# Shaping a nanobody against a putative pterin-4-alpha-carbinolamine dehydratase

A tryptophan on a short strand, beside a helix bearing several nonpolar side chains, is the landmark of this binding site. The target is a putative pterin-4-alpha-carbinolamine dehydratase from Pseudomonadota, and the binder is a 121-residue nanobody. All structures and binding effects described here are computed, and none is measured.

Target sequence: MIHKLTSEERKTRLEGLPHWTAVPGRDAIQRSLRFADFNEAFGFMTRIAIKAQEMNHHPEWFNVYNRVDITLSTHDAHGLTERDILLAQFIDHVCAHTQPAA

Starting nanobody: QVQLVETGGGLVQPGGSLRLSCTASGFTFSDHFMNWVRQAPGKGLEWLSSIMPNGDTTLYADSVKGRFTISRDNAKNTLYLQMNSLQPDDTAVYFCAKVDFPGSWTFKIYWGQGTQVTVSS

Numbering is sequential along each chain and follows no antibody scheme. The target's tryptophan is W61, and the helical part of the site runs from F38 to E54. The nanobody's CDR1 and CDR2 loops sit near target N39, its framework covers I50, and its CDR3 spans helix and strand. Each trial alters the current lead, which at first is the starting design.

## 1. F107W

The CDR3 change F107W leaves predicted binding about the same. Phenylalanine lies among target A49, A52, Q53, H58 and W61. Tryptophan keeps most of these neighbors, trades Q53 for P59 and hydrogen-bonds to the backbone of A49. The site appears to accept either ring, with no net gain from the added bond, so F107 stays.

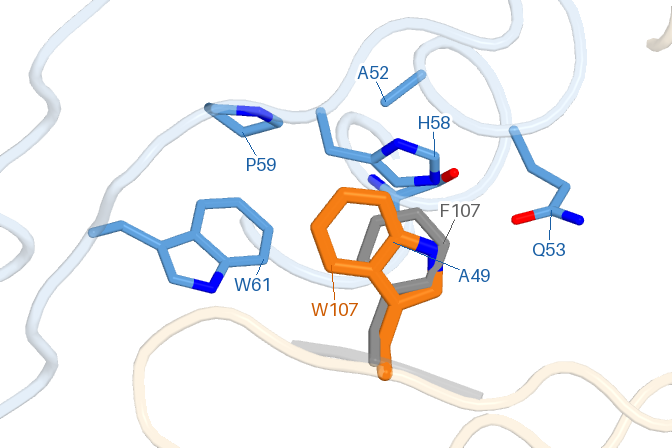
Binder change F107W among target A49, A52, Q53, H58, P59 and W61, with the old side chain gray, the new one orange and the target's residues blue. Only one of the repeated predictions is pictured each time, with dashes for its possible hydrogen bonds; the description keeps to bonds found in a majority of the models.

## 2. V99Y

With V99Y in CDR3, predicted binding is far weaker. Valine rests against T46 in the middle of the target helix, whereas the tyrosine variant cannot be placed reliably on the target. A large ring probably does not fit where the proteins approach so closely. V99 is retained.

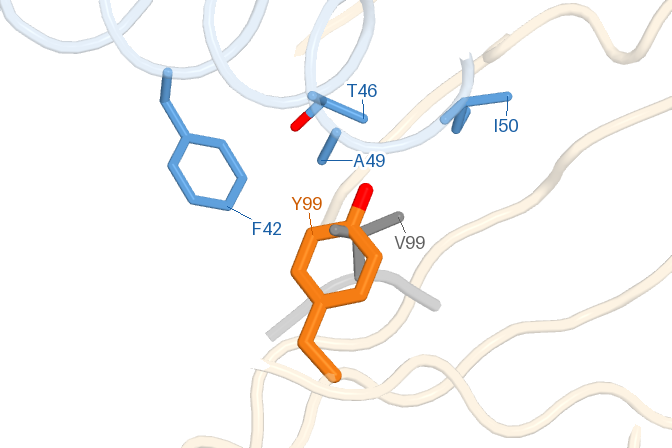
Binder change V99Y with target F42, T46, A49 and I50.

## 3. F101Y

Adding a hydroxyl in CDR3 through F101Y weakens predicted binding. Phenylalanine occupies a nonpolar patch formed by target F42, M45, A49 and W61. Tyrosine hydrogen-bonds to T46 and to the backbone of M45 and T46, but loses A49, while binder F107 parts from target Q53. The new bonds may not repay the cost of burying a polar group and disturbing the packing. The change is dropped.

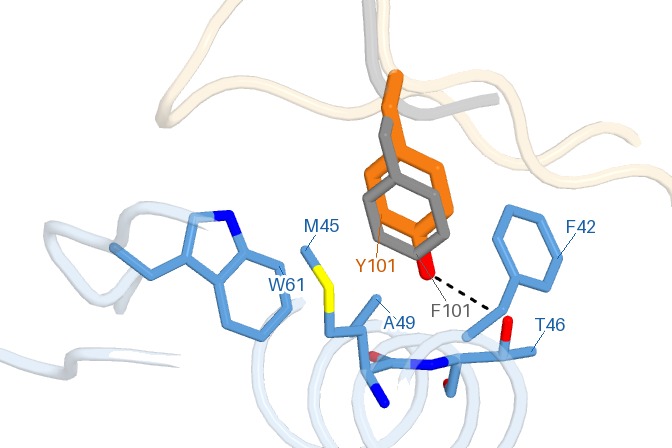
Binder change F101Y with target F42, M45, T46, A49 and W61.

## 4. F101M

Predicted binding is also weaker with F101M. Methionine still meets target F42, M45 and W61, but exchanges A49 for T46, and binder F107 again loses target Q53. Nonpolar character alone seems insufficient. Both replacements suggest that this patch suits a flat ring without a polar tip, and F101 remains.

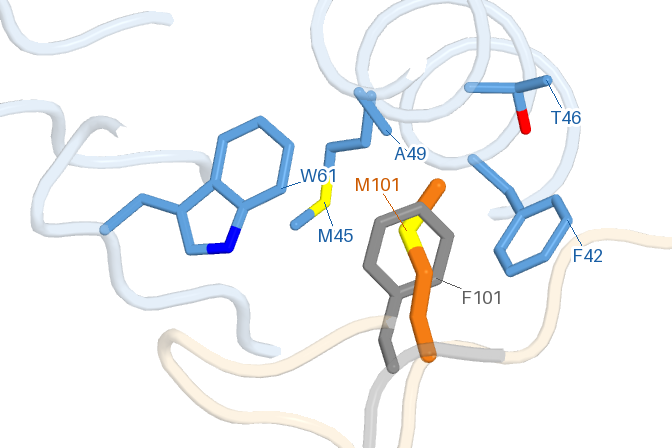
Binder change F101M with target F42, M45, T46, A49 and W61.

## 5. I109V

Shortening a CDR3 side chain with I109V gives weaker predicted binding. Isoleucine touches target I50 and Q53, while valine reaches only Q53. Binder L45 also loses target I50, and binder F107 loses Q53. The extra carbon of isoleucine may help hold this cluster together, and the current lead keeps it.

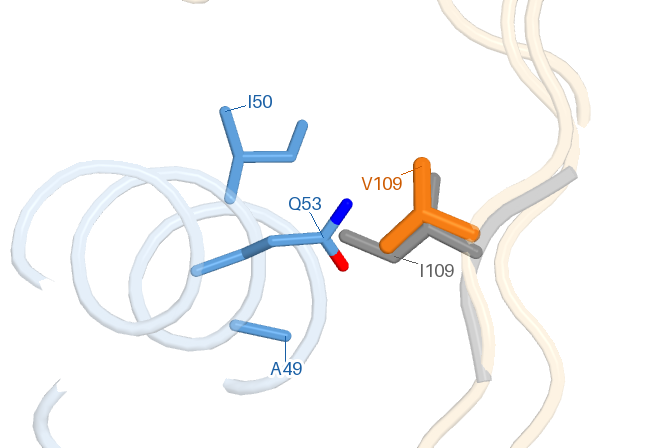
Binder change I109V beside target A49, I50 and Q53.

## 6. S104M

S104M, also in CDR3, makes little difference to predicted binding. Serine only grazes target W61. Methionine reaches target F62, but framework residue V37 of the binder loses its contact with target I50. The gain and loss may offset each other, and S104 stays.

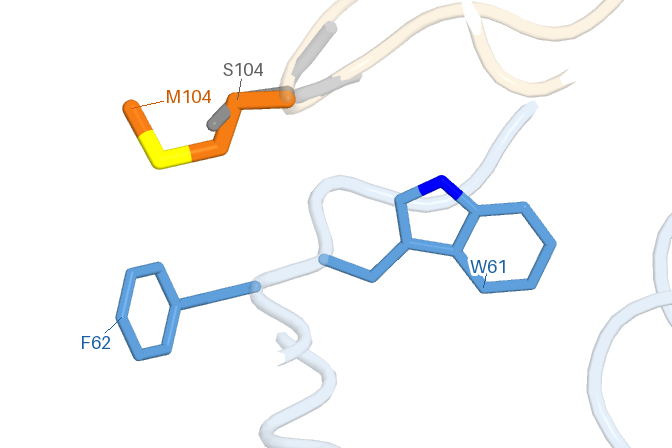
Binder change S104M near target W61 and F62.

## 7. F33L

In CDR1, F33L weakens predicted binding. Phenylalanine lies against target N39 and F42 near the start of the helix. The leucine variant yields no dependable bound arrangement, so its contacts are unknown. A smaller, branched side chain plausibly covers this surface less well than a ring. F33 is kept.

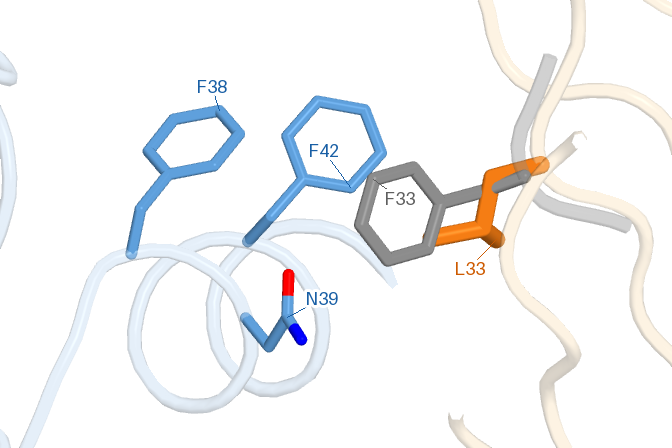
Binder change F33L with target F38, N39 and F42.

## 8. I109Y

Predicted binding becomes far weaker with I109Y. Where isoleucine fits against target I50 and Q53, tyrosine leaves the nanobody's placement uncertain. Crowding is a likely cause, which together with the valine result suggests a narrow range of acceptable sizes. The current lead is unchanged.

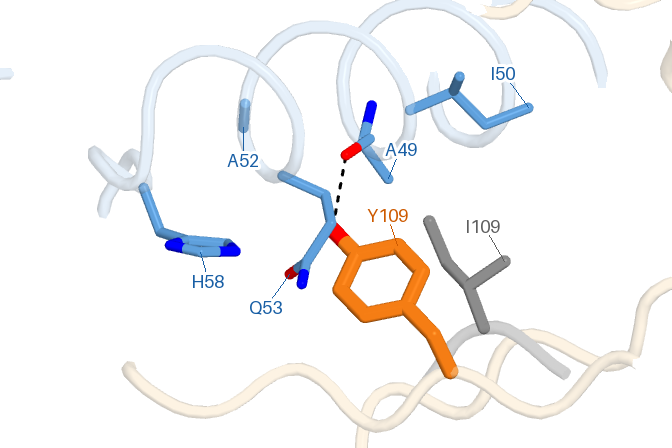
Binder change I109Y with target A49, I50, A52, Q53 and H58.

## 9. I109S

I109S makes predicted binding weaker. This variant also lacks a trustworthy model of the complex, but a short, polar serine is unlikely to replace isoleucine's packing against target I50 and Q53. I109 stays, having fared better than smaller, larger and more polar alternatives.

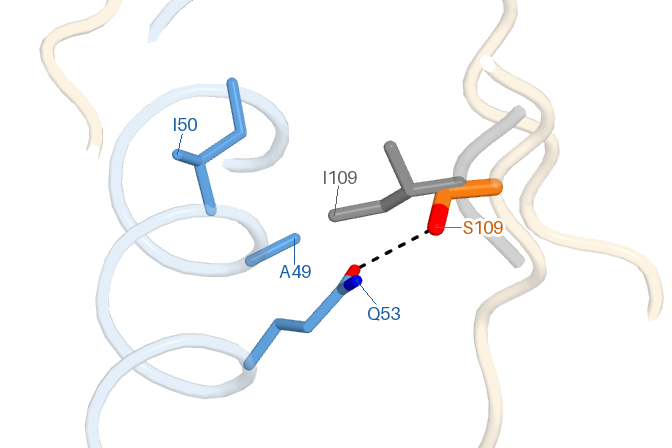
Binder change I109S beside target A49, I50 and Q53.

## 10. T57F

In CDR2, T57F strengthens predicted binding. Threonine touches target N39 and hydrogen-bonds to it. Phenylalanine gives up that bond but lies across both N39 and E40. Binder L59 also gains a contact with target G43, although binder W111 loses target I50.

Broader packing seems to outweigh the hydrogen bond, perhaps because water can readily satisfy N39 at this end of the site. The T57F variant becomes the current lead.

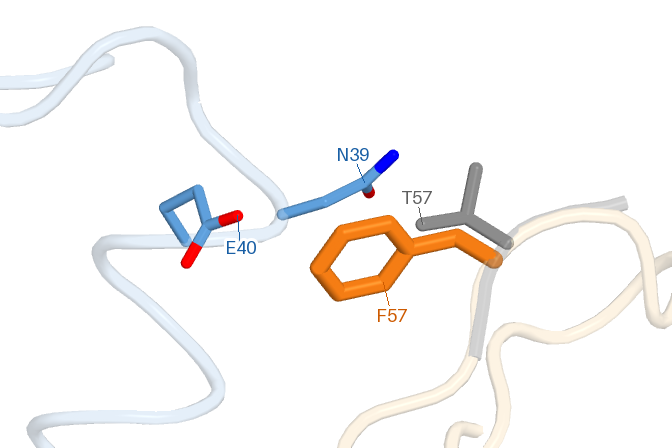
Binder change T57F beside target N39 and E40.

## 11. N35Y

The CDR1 change N35Y leaves predicted binding far weaker. Asparagine makes only glancing contact with target T46, and no reliable complex emerges with tyrosine. A light contact need not mean spare room: as at binder position 99, a ring near T46 probably crowds the helix. N35 is retained.

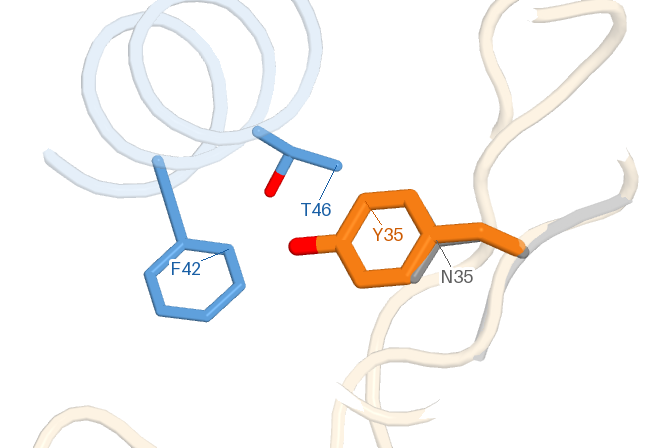
Binder change N35Y, laid onto the earlier design's pose, with target F42 and T46.

## 12. V99H

With V99H, predicted binding is far weaker. Valine's contact with target T46 gives way to a complex too uncertain to interpret. Histidine is smaller than tyrosine, yet both are bulkier and more polar than valine, so either property could be responsible. V99 stays.

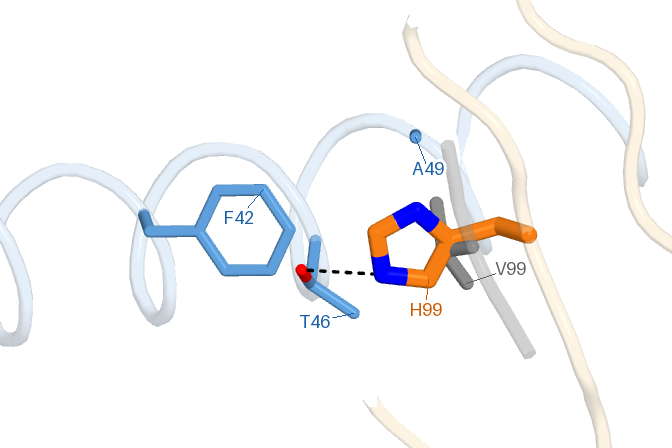
Binder change V99H with target F42, T46 and A49.

## 13. W105S

Predicted binding is stronger with the CDR3 change W105S. Tryptophan contacts target E60, and its backbone hydrogen-bonds to the backbone of target W61. Serine preserves both interactions and adds a hydrogen bond to the W61 backbone, while binder W111 regains target I50.

A small hydroxyl side chain appears to suit the strand's polar backbone better than a bulky ring does. W105S joins T57F in the current lead.

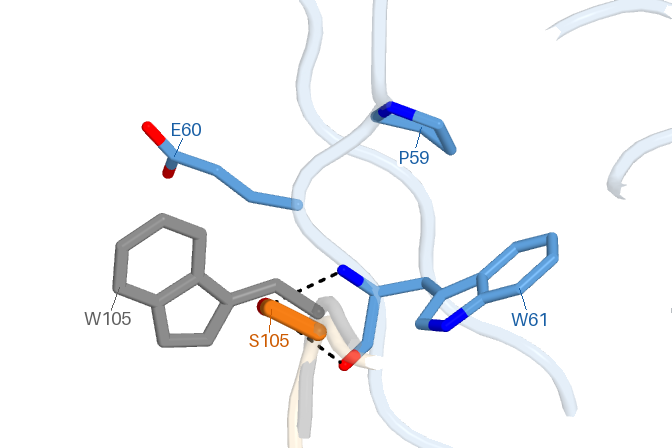
Binder change W105S alongside target P59, E60 and W61.

## 14. M52N

M52N, in CDR2, gives stronger predicted binding. Methionine rests against target N39, whereas asparagine scarcely reaches it. Contacts that binder F107, I109 and W111 make in the current lead, with target W61, A49 and I50 respectively, also disappear. These losses do not explain the improvement. M52N is carried forward with T57F and W105S.

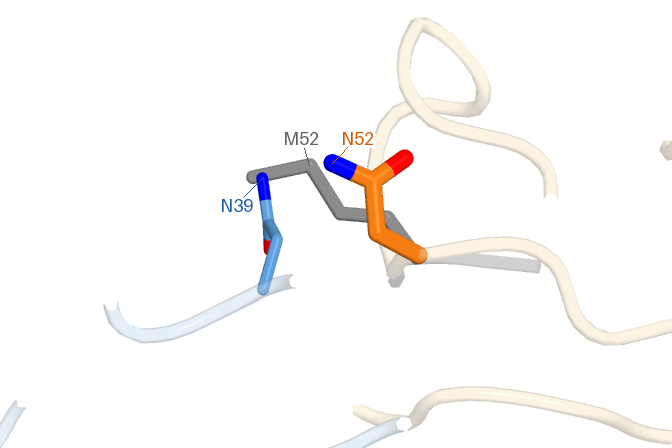
Binder change M52N near target N39.

## 15. F33E

Introducing a charge with F33E weakens predicted binding. Glutamate keeps the contact with target F42 but exchanges N39 for T46, and binder L45 gains packing against target E54. Partly burying a carboxylate may be costly. Since uncharged leucine also fares poorly, however, loss of the aromatic ring is the simpler shared explanation. F33 remains.

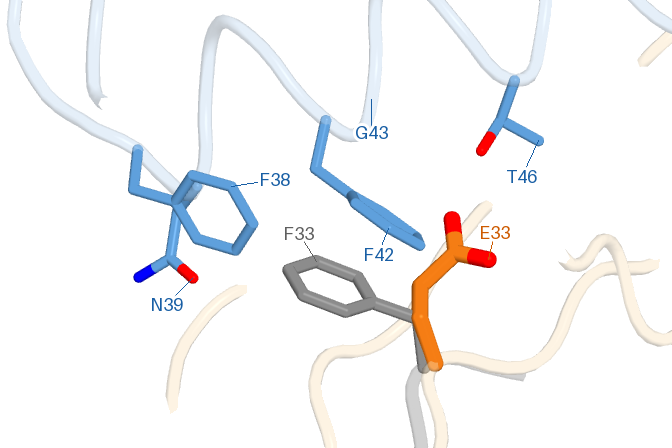
Binder change F33E with target F38, N39, F42, G43 and T46.

## 16. T106V

Predicted binding is essentially unchanged by T106V in CDR3. Threonine and valine have similar shapes, and each merely brushes target W61. Swapping a hydroxyl for a methyl group probably matters little with so little contact. The current lead keeps T106.

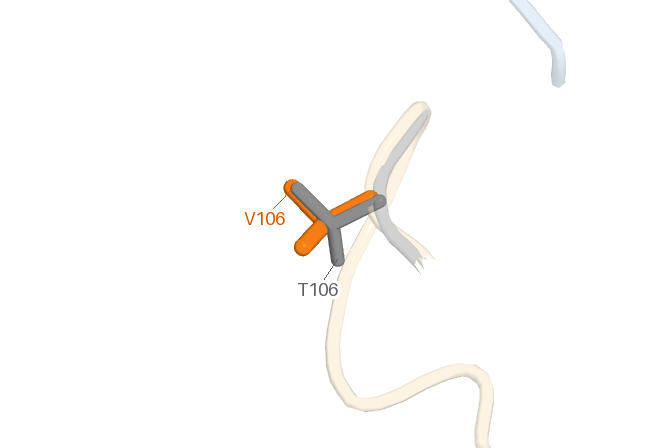
Binder change T106V, with no target residue close enough to be drawn.

## 17. N52W

N52W makes predicted binding far weaker. Asparagine lies just within reach of target N39, whereas tryptophan hydrogen-bonds to it and presses against both N39 and F42. Binder F107 and I109 regain target W61 and A49, respectively. However, binder F33 loses target N39, F57 loses E40, and F107 loses Q53.

The large ring appears to make its own contacts at its neighbors' expense, consistent with the smallest residue tried here faring best. N52 stays.

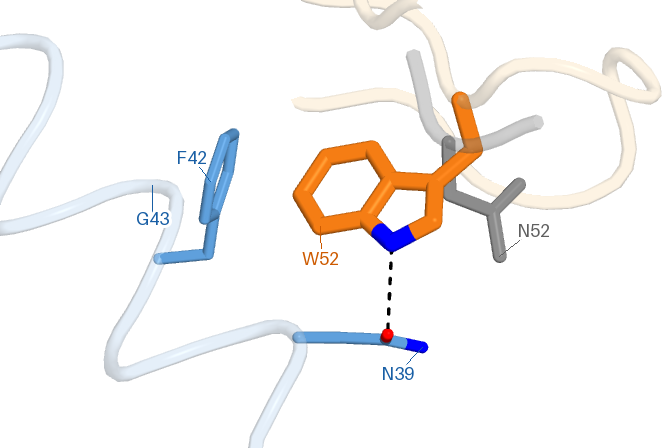
Binder change N52W with target N39, F42 and G43.

## The resulting design

The best design of the series is M52N/T57F/W105S. Its predicted binding is far stronger than that of the starting nanobody, and its interface is modelled with confidence.

Final nanobody: QVQLVETGGGLVQPGGSLRLSCTASGFTFSDHFMNWVRQAPGKGLEWLSSINPNGDFTLYADSVKGRFTISRDNAKNTLYLQMNSLQPDDTAVYFCAKVDFPGSSTFKIYWGQGTQVTVSS

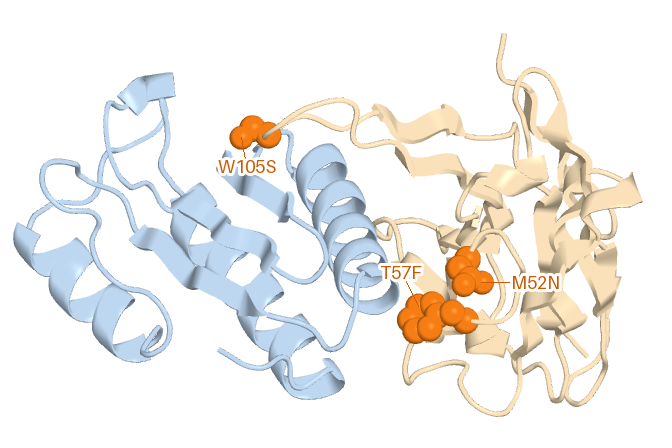
The whole final complex, with the target pale blue, the binder pale orange and the side chains changed by M52N/T57F/W105S as orange spheres.

## What this target wants from a binder

The predictions favor a closely fitted nonpolar core along the target helix. Binder F33 covers target N39 and F42, while F101 fills the patch formed by F42, M45, A49 and W61. Binder position 107 accepts phenylalanine or tryptophan near target A52 and H58. Compact V99 suits target T46, and I109 spans I50 and Q53. Framework residues L45 and W47 also cover target I50, with a backbone hydrogen bond linking L45 to target E54, although no trial tests them.

Around this core, the favored binder residues are phenylalanine at 57, across target N39 and E40, a modest asparagine at 52, and serine at 105, bonding to the backbone of target W61. The changes tried at binder positions 104 and 106 make little difference.

The predictions disfavor bulky rings at binder positions 35, 52, 99 and 109, shorter side chains at 109, and the replacements tried for F33 and F101. They also caution against judging a change by its new hydrogen bonds, since a side chain can gain them while the packing around it deteriorates.